# Nanobody substitutions against a Roadblock/LAMTOR2 domain protein

The target was a Roadblock/LAMTOR2 domain-containing protein from Polyporaceae.

Target sequence: MLNLANLRTLLSRVLDPPTLHTVALFTPEGELVCCVSEPDKPKDLVRVIVGLSTEIWQETREQGAGRVDSQLGRLLVLPVEGQKKYDDDDPVFLLTLNSETSVPWDELEIKGRKLAEYLEKPAAQLTATSPTLTPPNCTPRGDRGAR

Starting nanobody, numbered sequentially rather than by an antibody scheme: EVQLVESGGGLVQPGGSLRLSCAASGRTSGIRGQAWFRQAPGQEREFVAGIRMLFGVILYADSVRGRFTNSRDNSKNTLYLQMNSLRAEDTAVYYCAARNLFRLLGMKRPEGYAYWGQGTLVTVSS

The predicted pose of the binder on its target:
Amino acid sequence: MLNLANLRTLLSRVLDPPTLHTVALFTPEGELVCCVSEPDKPKDLVRVIVGLSTEIWQETREQGAGRVDSQLGRLLVLPVEGQKKYDDDDPVFLLTLNSETSVPWDELEIKGRKLAEYLEKPAAQLTATSPTLTPPNCTPRGDRGAR
Amino acid sequence: EVQLVESGGGLVQPGGSLRLSCAASGRTSGIRGQAWFRQAPGQEREFVAGIRMLFGVILYADSVRGRFTNSRDNSKNTLYLQMNSLRAEDTAVYYCAARNLFRLLGMKRPEGYAYWGQGTLVTVSS
């Protein structure tokens, strides 16, 4: 089970104030799961970043990551996958790091991908408890003929 | 209506640099996104870099990230593409394009753009 306090601690470890100042974990549909932001940032910054990040992901998903510079600074949008490697399933979560543009892409990607990889095990546990998701190679035995 | 004019193409050696410009004129207040595309002989037009005016969001194709820098001078209505560390595979006609849509969706597709320049040739060769 995901523990929110543990998630906040894990997300906090990638921050590098003042330049790498915000990290958010959310669903591809834009539902915030957890975030950490430096205290001097506007309270609504995370909601703006989540909304923008879902747009970025939709345009860049074939590349496996979103990488943009903007008026909000630099945004790296990464998928957090479950243990499914069967192709084109949506990721369980998206992870966004927001920094100043002075943070090199190499540094941002190392930190972001390391965090995303660390989160894959908890994300897979959440997917395993989801009541509706079935793999393509499984037929519903218990509800055959149900509508 | 919007007119786009590219300039700055030329012949350059591998590892060299060029800076392309795209000057916009006409009803430029309706421009909400711009992009660079390129086309090599026998190839489809390929997205290179784009900017959405809302939040100033800049996107790059993976093949050029880190080597090319897309920027815009709003006072001159001019889009720039600084191309560094050029390679033979960067050889193409480069086109500037503009759209009236704020959406990010479709920014990497030629079909998402209403206005196009005539192109400027970039040749990277020894």

Every structure and outcome here is a prediction, and none comes from a measurement.

## 1. F55I and G106S

Our first candidate combined F55I in CDR2 with G106S in CDR3, and its predicted binding was much weaker than that of the starting design. The binder's Phe55 had rested against the target's Val48 and Leu72 and made a backbone-to-backbone hydrogen bond with its Gln71. The backbone of Gly106 had bonded to Glu59 on a target helix.

The model could not place this candidate reliably, so we had no new contacts to inspect. Isoleucine may have fitted poorly where a flat ring had been, or serine may have crowded a spot suited to glycine. We kept the starting design as the parent sequence.

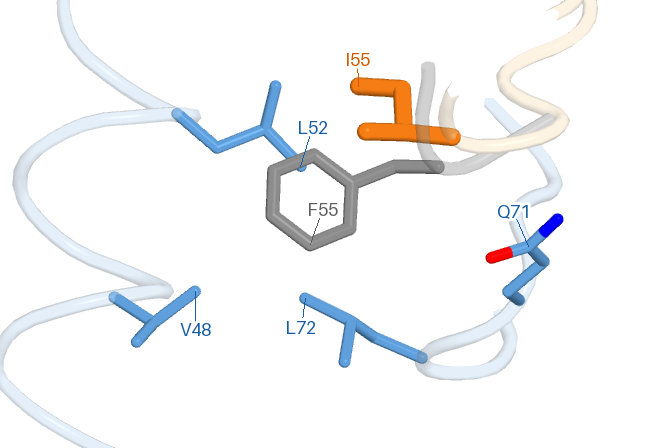
F55I overlaid on the earlier pose near target Val48, Leu52, Gln71 and Leu72, with the old side chain gray, the new one orange and target residues blue. Throughout, dashed lines are the polar contacts of just the one model drawn; a bond that most other predictions lack is treated as absent in the text.

## 2. G56D

With G56D, in CDR2, computed binding went up. The binder's Gly56 had only grazed the target's Asp69, Ser70 and Gln71, where a strand runs into a loop. Aspartate lay against Gln71 and hydrogen-bonded to it, although a salt bridge from binder Lys108 to target Glu62 disappeared. Having a side chain to meet that glutamine plausibly accounted for the gain. This candidate became the parent sequence.

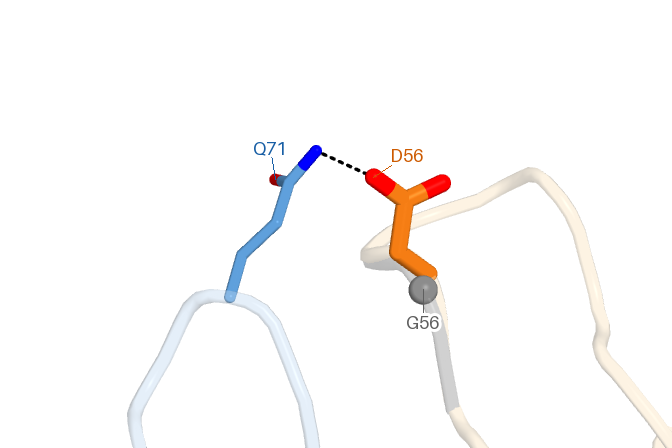
G56D beside the target's Gln71.

## 3. D56E

Lengthening the same side chain with D56E was predicted to be harmless, leaving things about level. Glutamate still leaned on the target's Gln71 but no longer hydrogen-bonded to it. That suggested the contact mattered more than the particular bond. With nothing gained, Asp56 stayed.

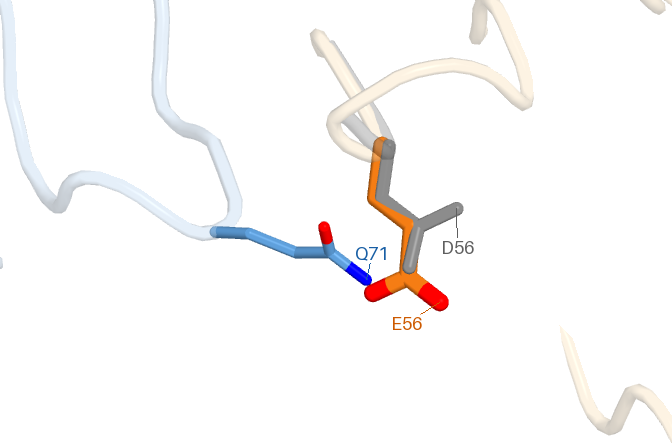
D56E next to the target's Gln71.

## 4. I58P and L105I

Next came I58P in CDR2 and L105I in CDR3, a pair that came out far behind in the prediction. The binder's Ile58 had been joined backbone to backbone with Asp69 on the target's strand, while Leu105 had only brushed the target's Gln58 and Glu59.

No dependable pose emerged. Proline has no amide hydrogen and restricts the backbone, which made it the natural suspect at a strand pairing, though neither substitution was tested alone. Both were dropped.

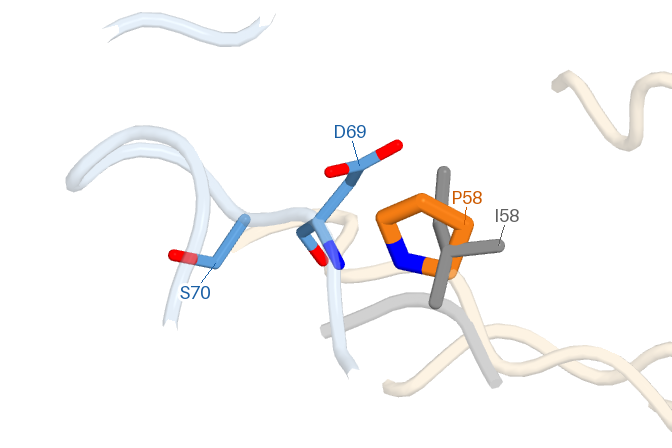
I58P overlaid on the earlier pose, with the target's Asp69 and Ser70.

## 5. I58Y and R103N

The candidate carrying I58Y and R103N was far less likely to bind, by the model. In the parent sequence, Ile58 supplied that backbone bond to target Asp69, and Arg103 in CDR3 made only glancing contact with target Glu55.

Again the complex was too uncertain to read, and the old contacts did not explain why, since tyrosine can make the same backbone bond. Its bulk may have been a problem, or the loss of a positive charge near an acidic helix. The parent sequence was unchanged.

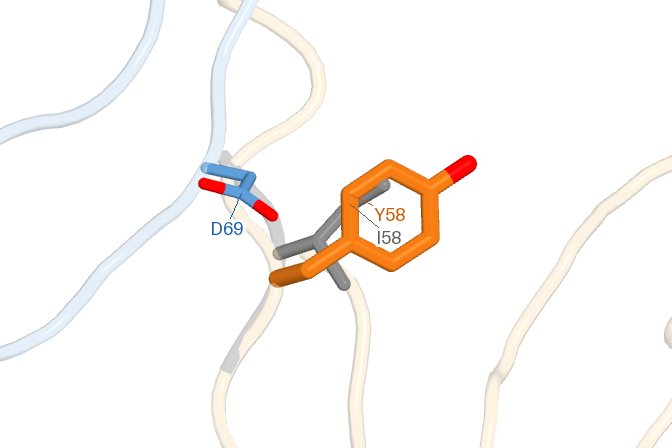
I58Y with the target's Asp69.

## 6. F55Y and I58K

For F55Y together with I58K, both in CDR2, predicted binding was much stronger. In the parent sequence, Phe55 had packed against the target's Val48 but no longer its Leu72. Tyr55 reached both and kept the backbone bond to target Gln71. Lys58 preserved the backbone bond to target Asp69, while the binder's Asp56 lost its hydrogen bond to Gln71.

The tyrosine may have covered the hydrophobic patch better. The lysine may have complemented the nearby aspartate's charge, though no salt bridge appeared. We could not divide the credit, and both substitutions entered the new parent sequence.

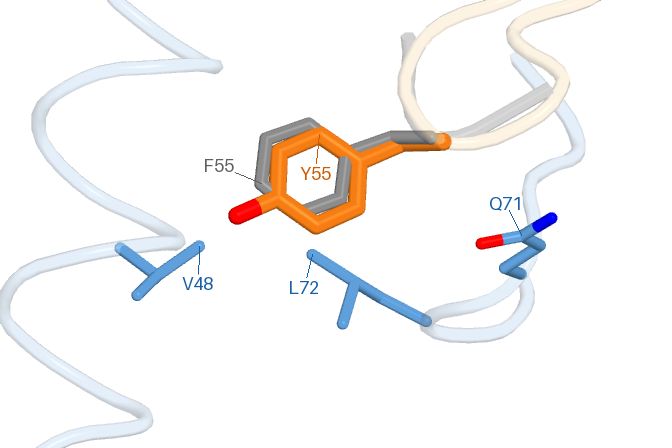
F55Y among the target's Val48, Gln71 and Leu72.

## 7. G106N

Back in CDR3, G106N sent computed binding sharply down. Asn106 retained the glycine's backbone hydrogen bond to target Glu59, but the binder's Lys108 lost its own backbone bond to that glutamate. So the damage showed up two residues away. Glycine allows backbone shapes that other residues resist, and the loop probably needed that freedom to wrap around Glu59. We kept Gly106.

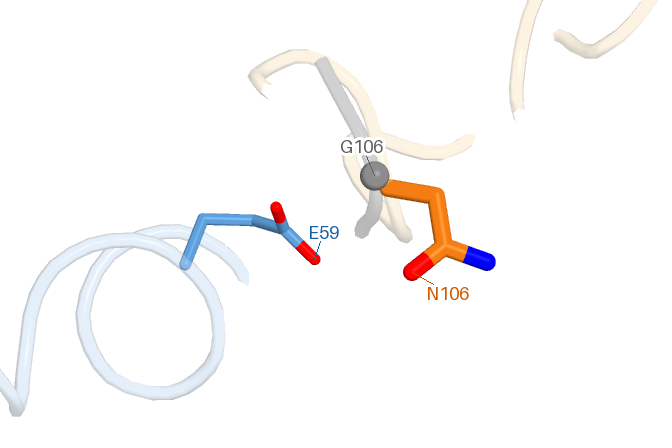
G106N beside the target's Glu59.

## 8. D56Y and L104E

Combining D56Y in CDR2 with L104E in CDR3 was predicted to be very harmful. Tyr56 lay against the target's Gln71, as aspartate had. The binder's Leu104, however, had nestled against target Glu55 and Ile56, and Glu104 found no lasting contact.

Elsewhere, binder Lys108 lost its hydrogen bond to target Gln63 and gained one to the backbone of Glu59, while binder Leu59 and Asp62 picked up packing on target Glu59 and Gln63, respectively. The likelier culprit was the exchange of a hydrophobic side chain for an acid beside an acidic helix, although the tyrosine was not cleared. Neither substitution was retained.

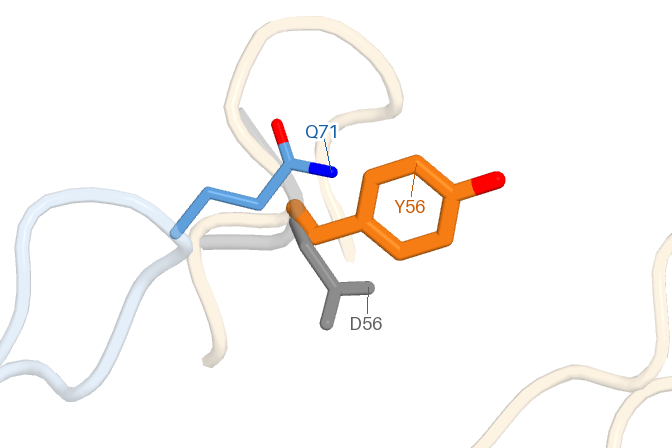
D56Y with the target's Gln71.

## 9. V57P

The single CDR2 substitution V57P left the candidate much less likely to bind, according to the model. The binder's Val57 had packed between Leu52 on the target's helix and Val68 on its strand. With proline there, the model settled on no trustworthy arrangement. The ring probably disturbed both that packing and the extended backbone pairing with the target on either side. Valine remained.

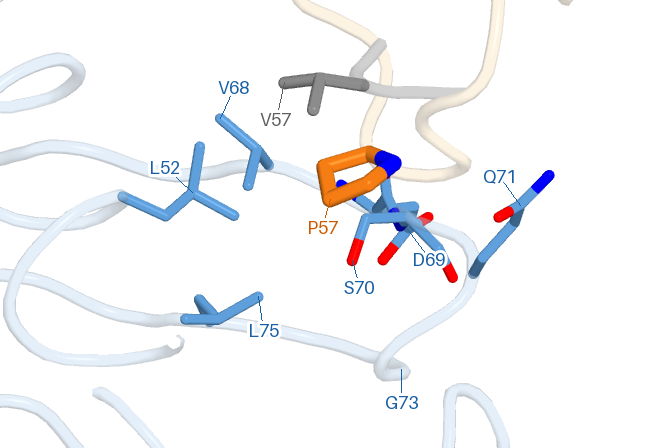
V57P overlaid on the earlier pose, among target Leu52, Val68, Asp69, Ser70, Gln71, Gly73 and Leu75.

## 10. I31V and D56A

With I31V in CDR1 and D56A in CDR2, predicted binding was about the same. Neither isoleucine nor valine at binder position 31 had a consistent contact with the target. Ala56 still touched the target's Gln71, so even a methyl group seemed sufficient there, with no need for a negative charge. The parent sequence stood.

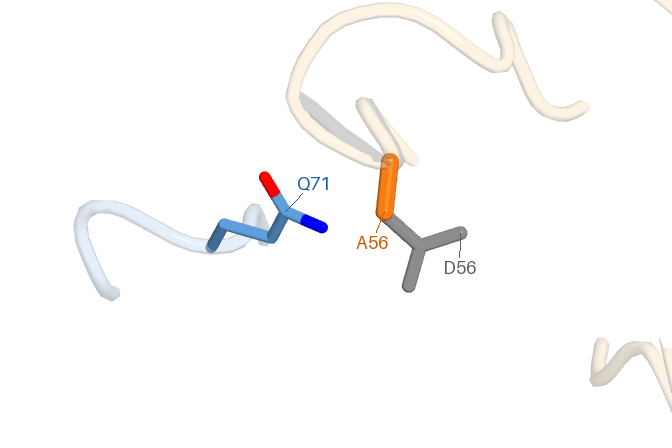
D56A next to the target's Gln71.

## 11. K108N

K108N, in CDR3, finished far behind the parent sequence in the prediction. The binder's Lys108 had lain along target Glu59, bonded to it through its own backbone, and reached on to hydrogen-bond with target Gln63. Asn108 bonded to both the side chain and the backbone of Glu59, but gave up all of those earlier interactions. Asparagine was probably too short to span this stretch of helix, and we did not keep it.

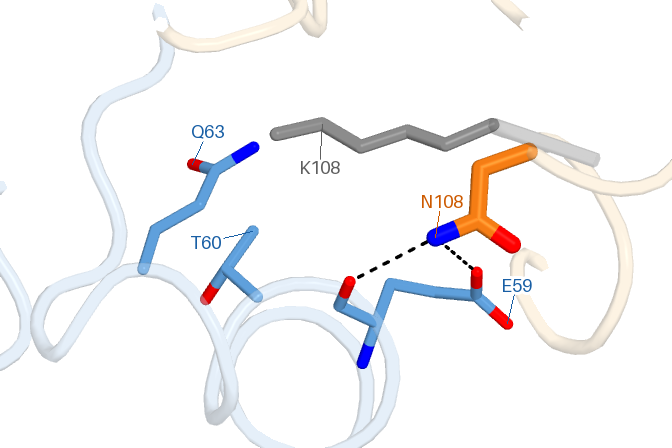
K108N with the target's Glu59, Thr60 and Gln63.

## 12. Y55G and D56S

Computed binding fell steeply for the neighboring CDR2 substitutions Y55G and D56S. The binder's Tyr55 had covered target Val48 and Leu72 and bonded through its backbone to Gln71, against which binder Asp56 rested. The candidate had no convincing pose. Since position 56 had tolerated both glutamate and alanine, suspicion fell on the missing ring. The parent sequence carried on.

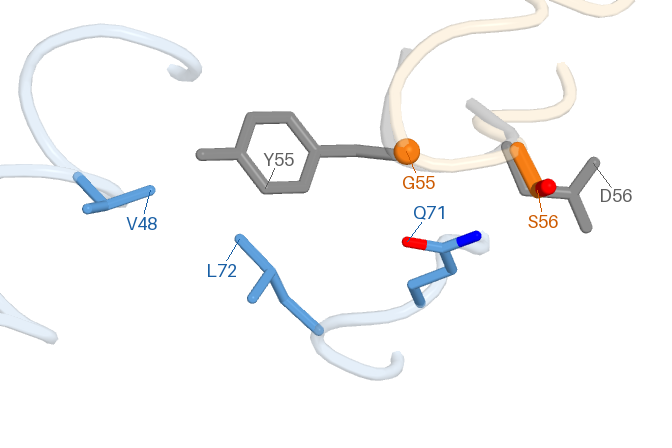
Y55G and D56S overlaid on the earlier pose, near target Val48, Gln71 and Leu72.

## 13. Y55G

On its own, Y55G was also predicted to be severely harmful. The model again failed to seat the binder with any certainty, so removing this side chain was enough to reproduce the previous result. Glycine presumably left the target's Val48 and Leu72 uncovered and loosened the backbone that had bonded to Gln71. Tyr55 was retained.

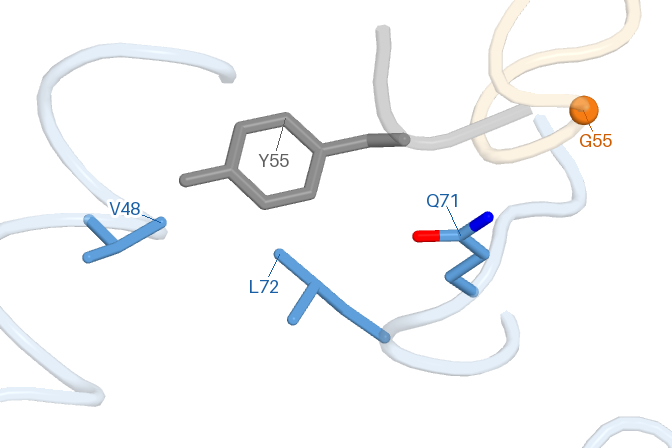
Y55G overlaid on the earlier pose, with target Val48, Gln71 and Leu72.

## 14. K108Q

With K108Q in CDR3, the candidate came out ahead in the prediction. Like lysine, Gln108 packed along target Glu59, bonded to it through its own backbone and reached target Gln63. It also added hydrogen bonds to the side chain and backbone of Glu59. Glutamine appeared to combine asparagine's amide chemistry with the length asparagine lacked, and the positive charge proved dispensable.

Around it, binder Leu59, Arg65 and Met107 gained packing against target Thr60, Trp105 and Glu59, respectively, while binder Tyr55 slipped off target Leu72. This became the parent sequence.

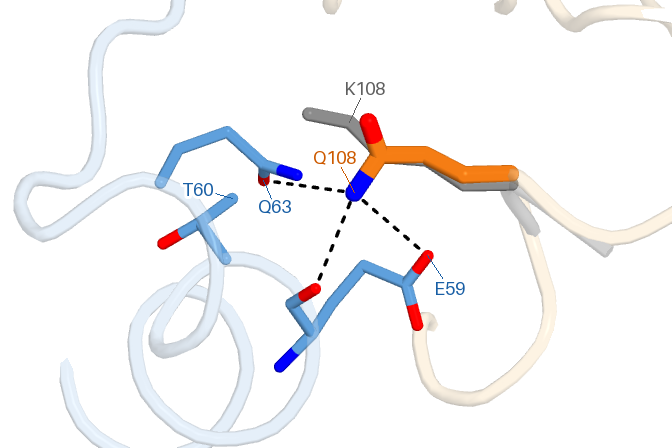
K108Q among the target's Glu59, Thr60 and Gln63.

## 15. L104D and G106F

Two CDR3 substitutions, L104D and G106F, made predicted binding far weaker. Where the binder's Leu104 had packed against target Glu55 and Ile56, Asp104 put a negative charge close to Glu55. Phe106 lay on target Gln58 and Glu59 but lacked glycine's backbone bond to Glu59.

The rest of the loop suffered too: Leu105 left target Gln58, Met107 stopped packing on Glu59, and Gln108 lost its bond to the Glu59 backbone. Binder Tyr55 gained contact with target Leu52, evidently too little to compensate. Charge repulsion and a distorted loop could each have contributed, and both substitutions were set aside.

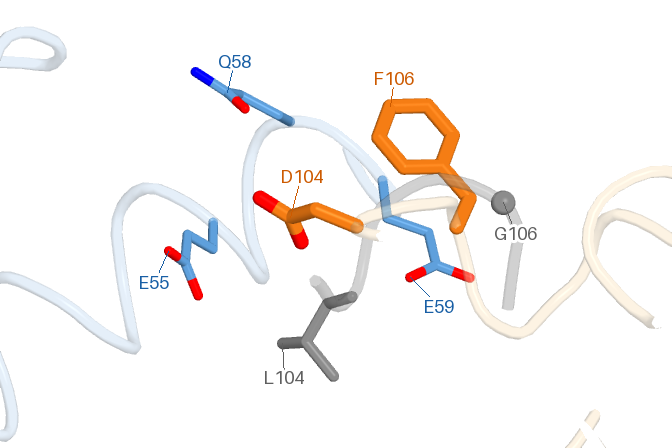
L104D and G106F near target Glu55, Gln58 and Glu59, with the old binder overlaid on the new pose.

## The resulting design

The best design was candidate 14, carrying F55Y, G56D, I58K and K108Q. Its predicted binding was much stronger than that of the starting nanobody, and its interface was modelled with confidence.

Final sequence: EVQLVESGGGLVQPGGSLRLSCAASGRTSGIRGQAWFRQAPGQEREFVAGIRMLYDVKLYADSVRGRFTNSRDNSKNTLYLQMNSLRAEDTAVYYCAARNLFRLLGMQRPEGYAYWGQGTLVTVSS

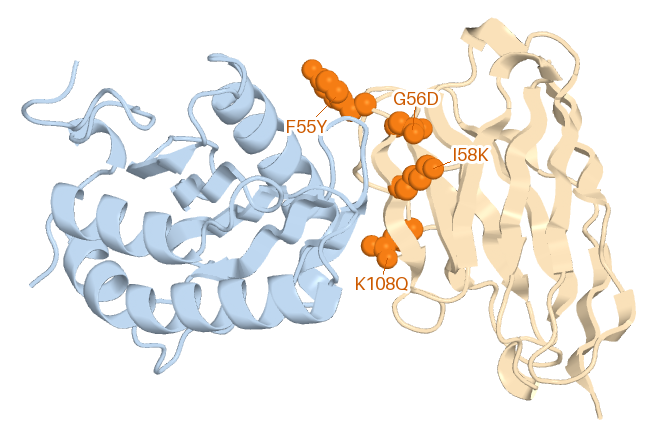
The whole final complex, with the target pale blue, the binder pale orange and side chains that differ from the start shown as orange spheres.

## What this target wants from a binder

In CDR2, the predictions favored backbone pairing with the target's Asp69 and Gln71, supported by hydrophobic packing. That meant an aromatic ring at binder position 55 over target Val48, and valine at 57 against target Leu52 and Val68. Tyr55 and Lys58 helped as a pair. Position 56 did better with a side chain touching target Gln71, and aspartate, glutamate and alanine served about equally.

In CDR3, the predictions favored a loop fitted closely around the target's Glu59: hydrophobic Leu104 against target Glu55 and Ile56, glycine at 106, and a long polar side chain at 108 that reached target Gln63, with glutamine the best tried. Binder Arg52 and Arg109 formed salt bridges with target Glu55 and Glu62, and framework Asp62 with target Arg67, though no substitution tested them.

The model argued against stripping the ring from binder position 55, putting proline at 57, replacing Gly106 or shortening residue 108 to asparagine. Proline at 58 and acids at 104 also looked unfavorable, although they were only seen alongside other substitutions.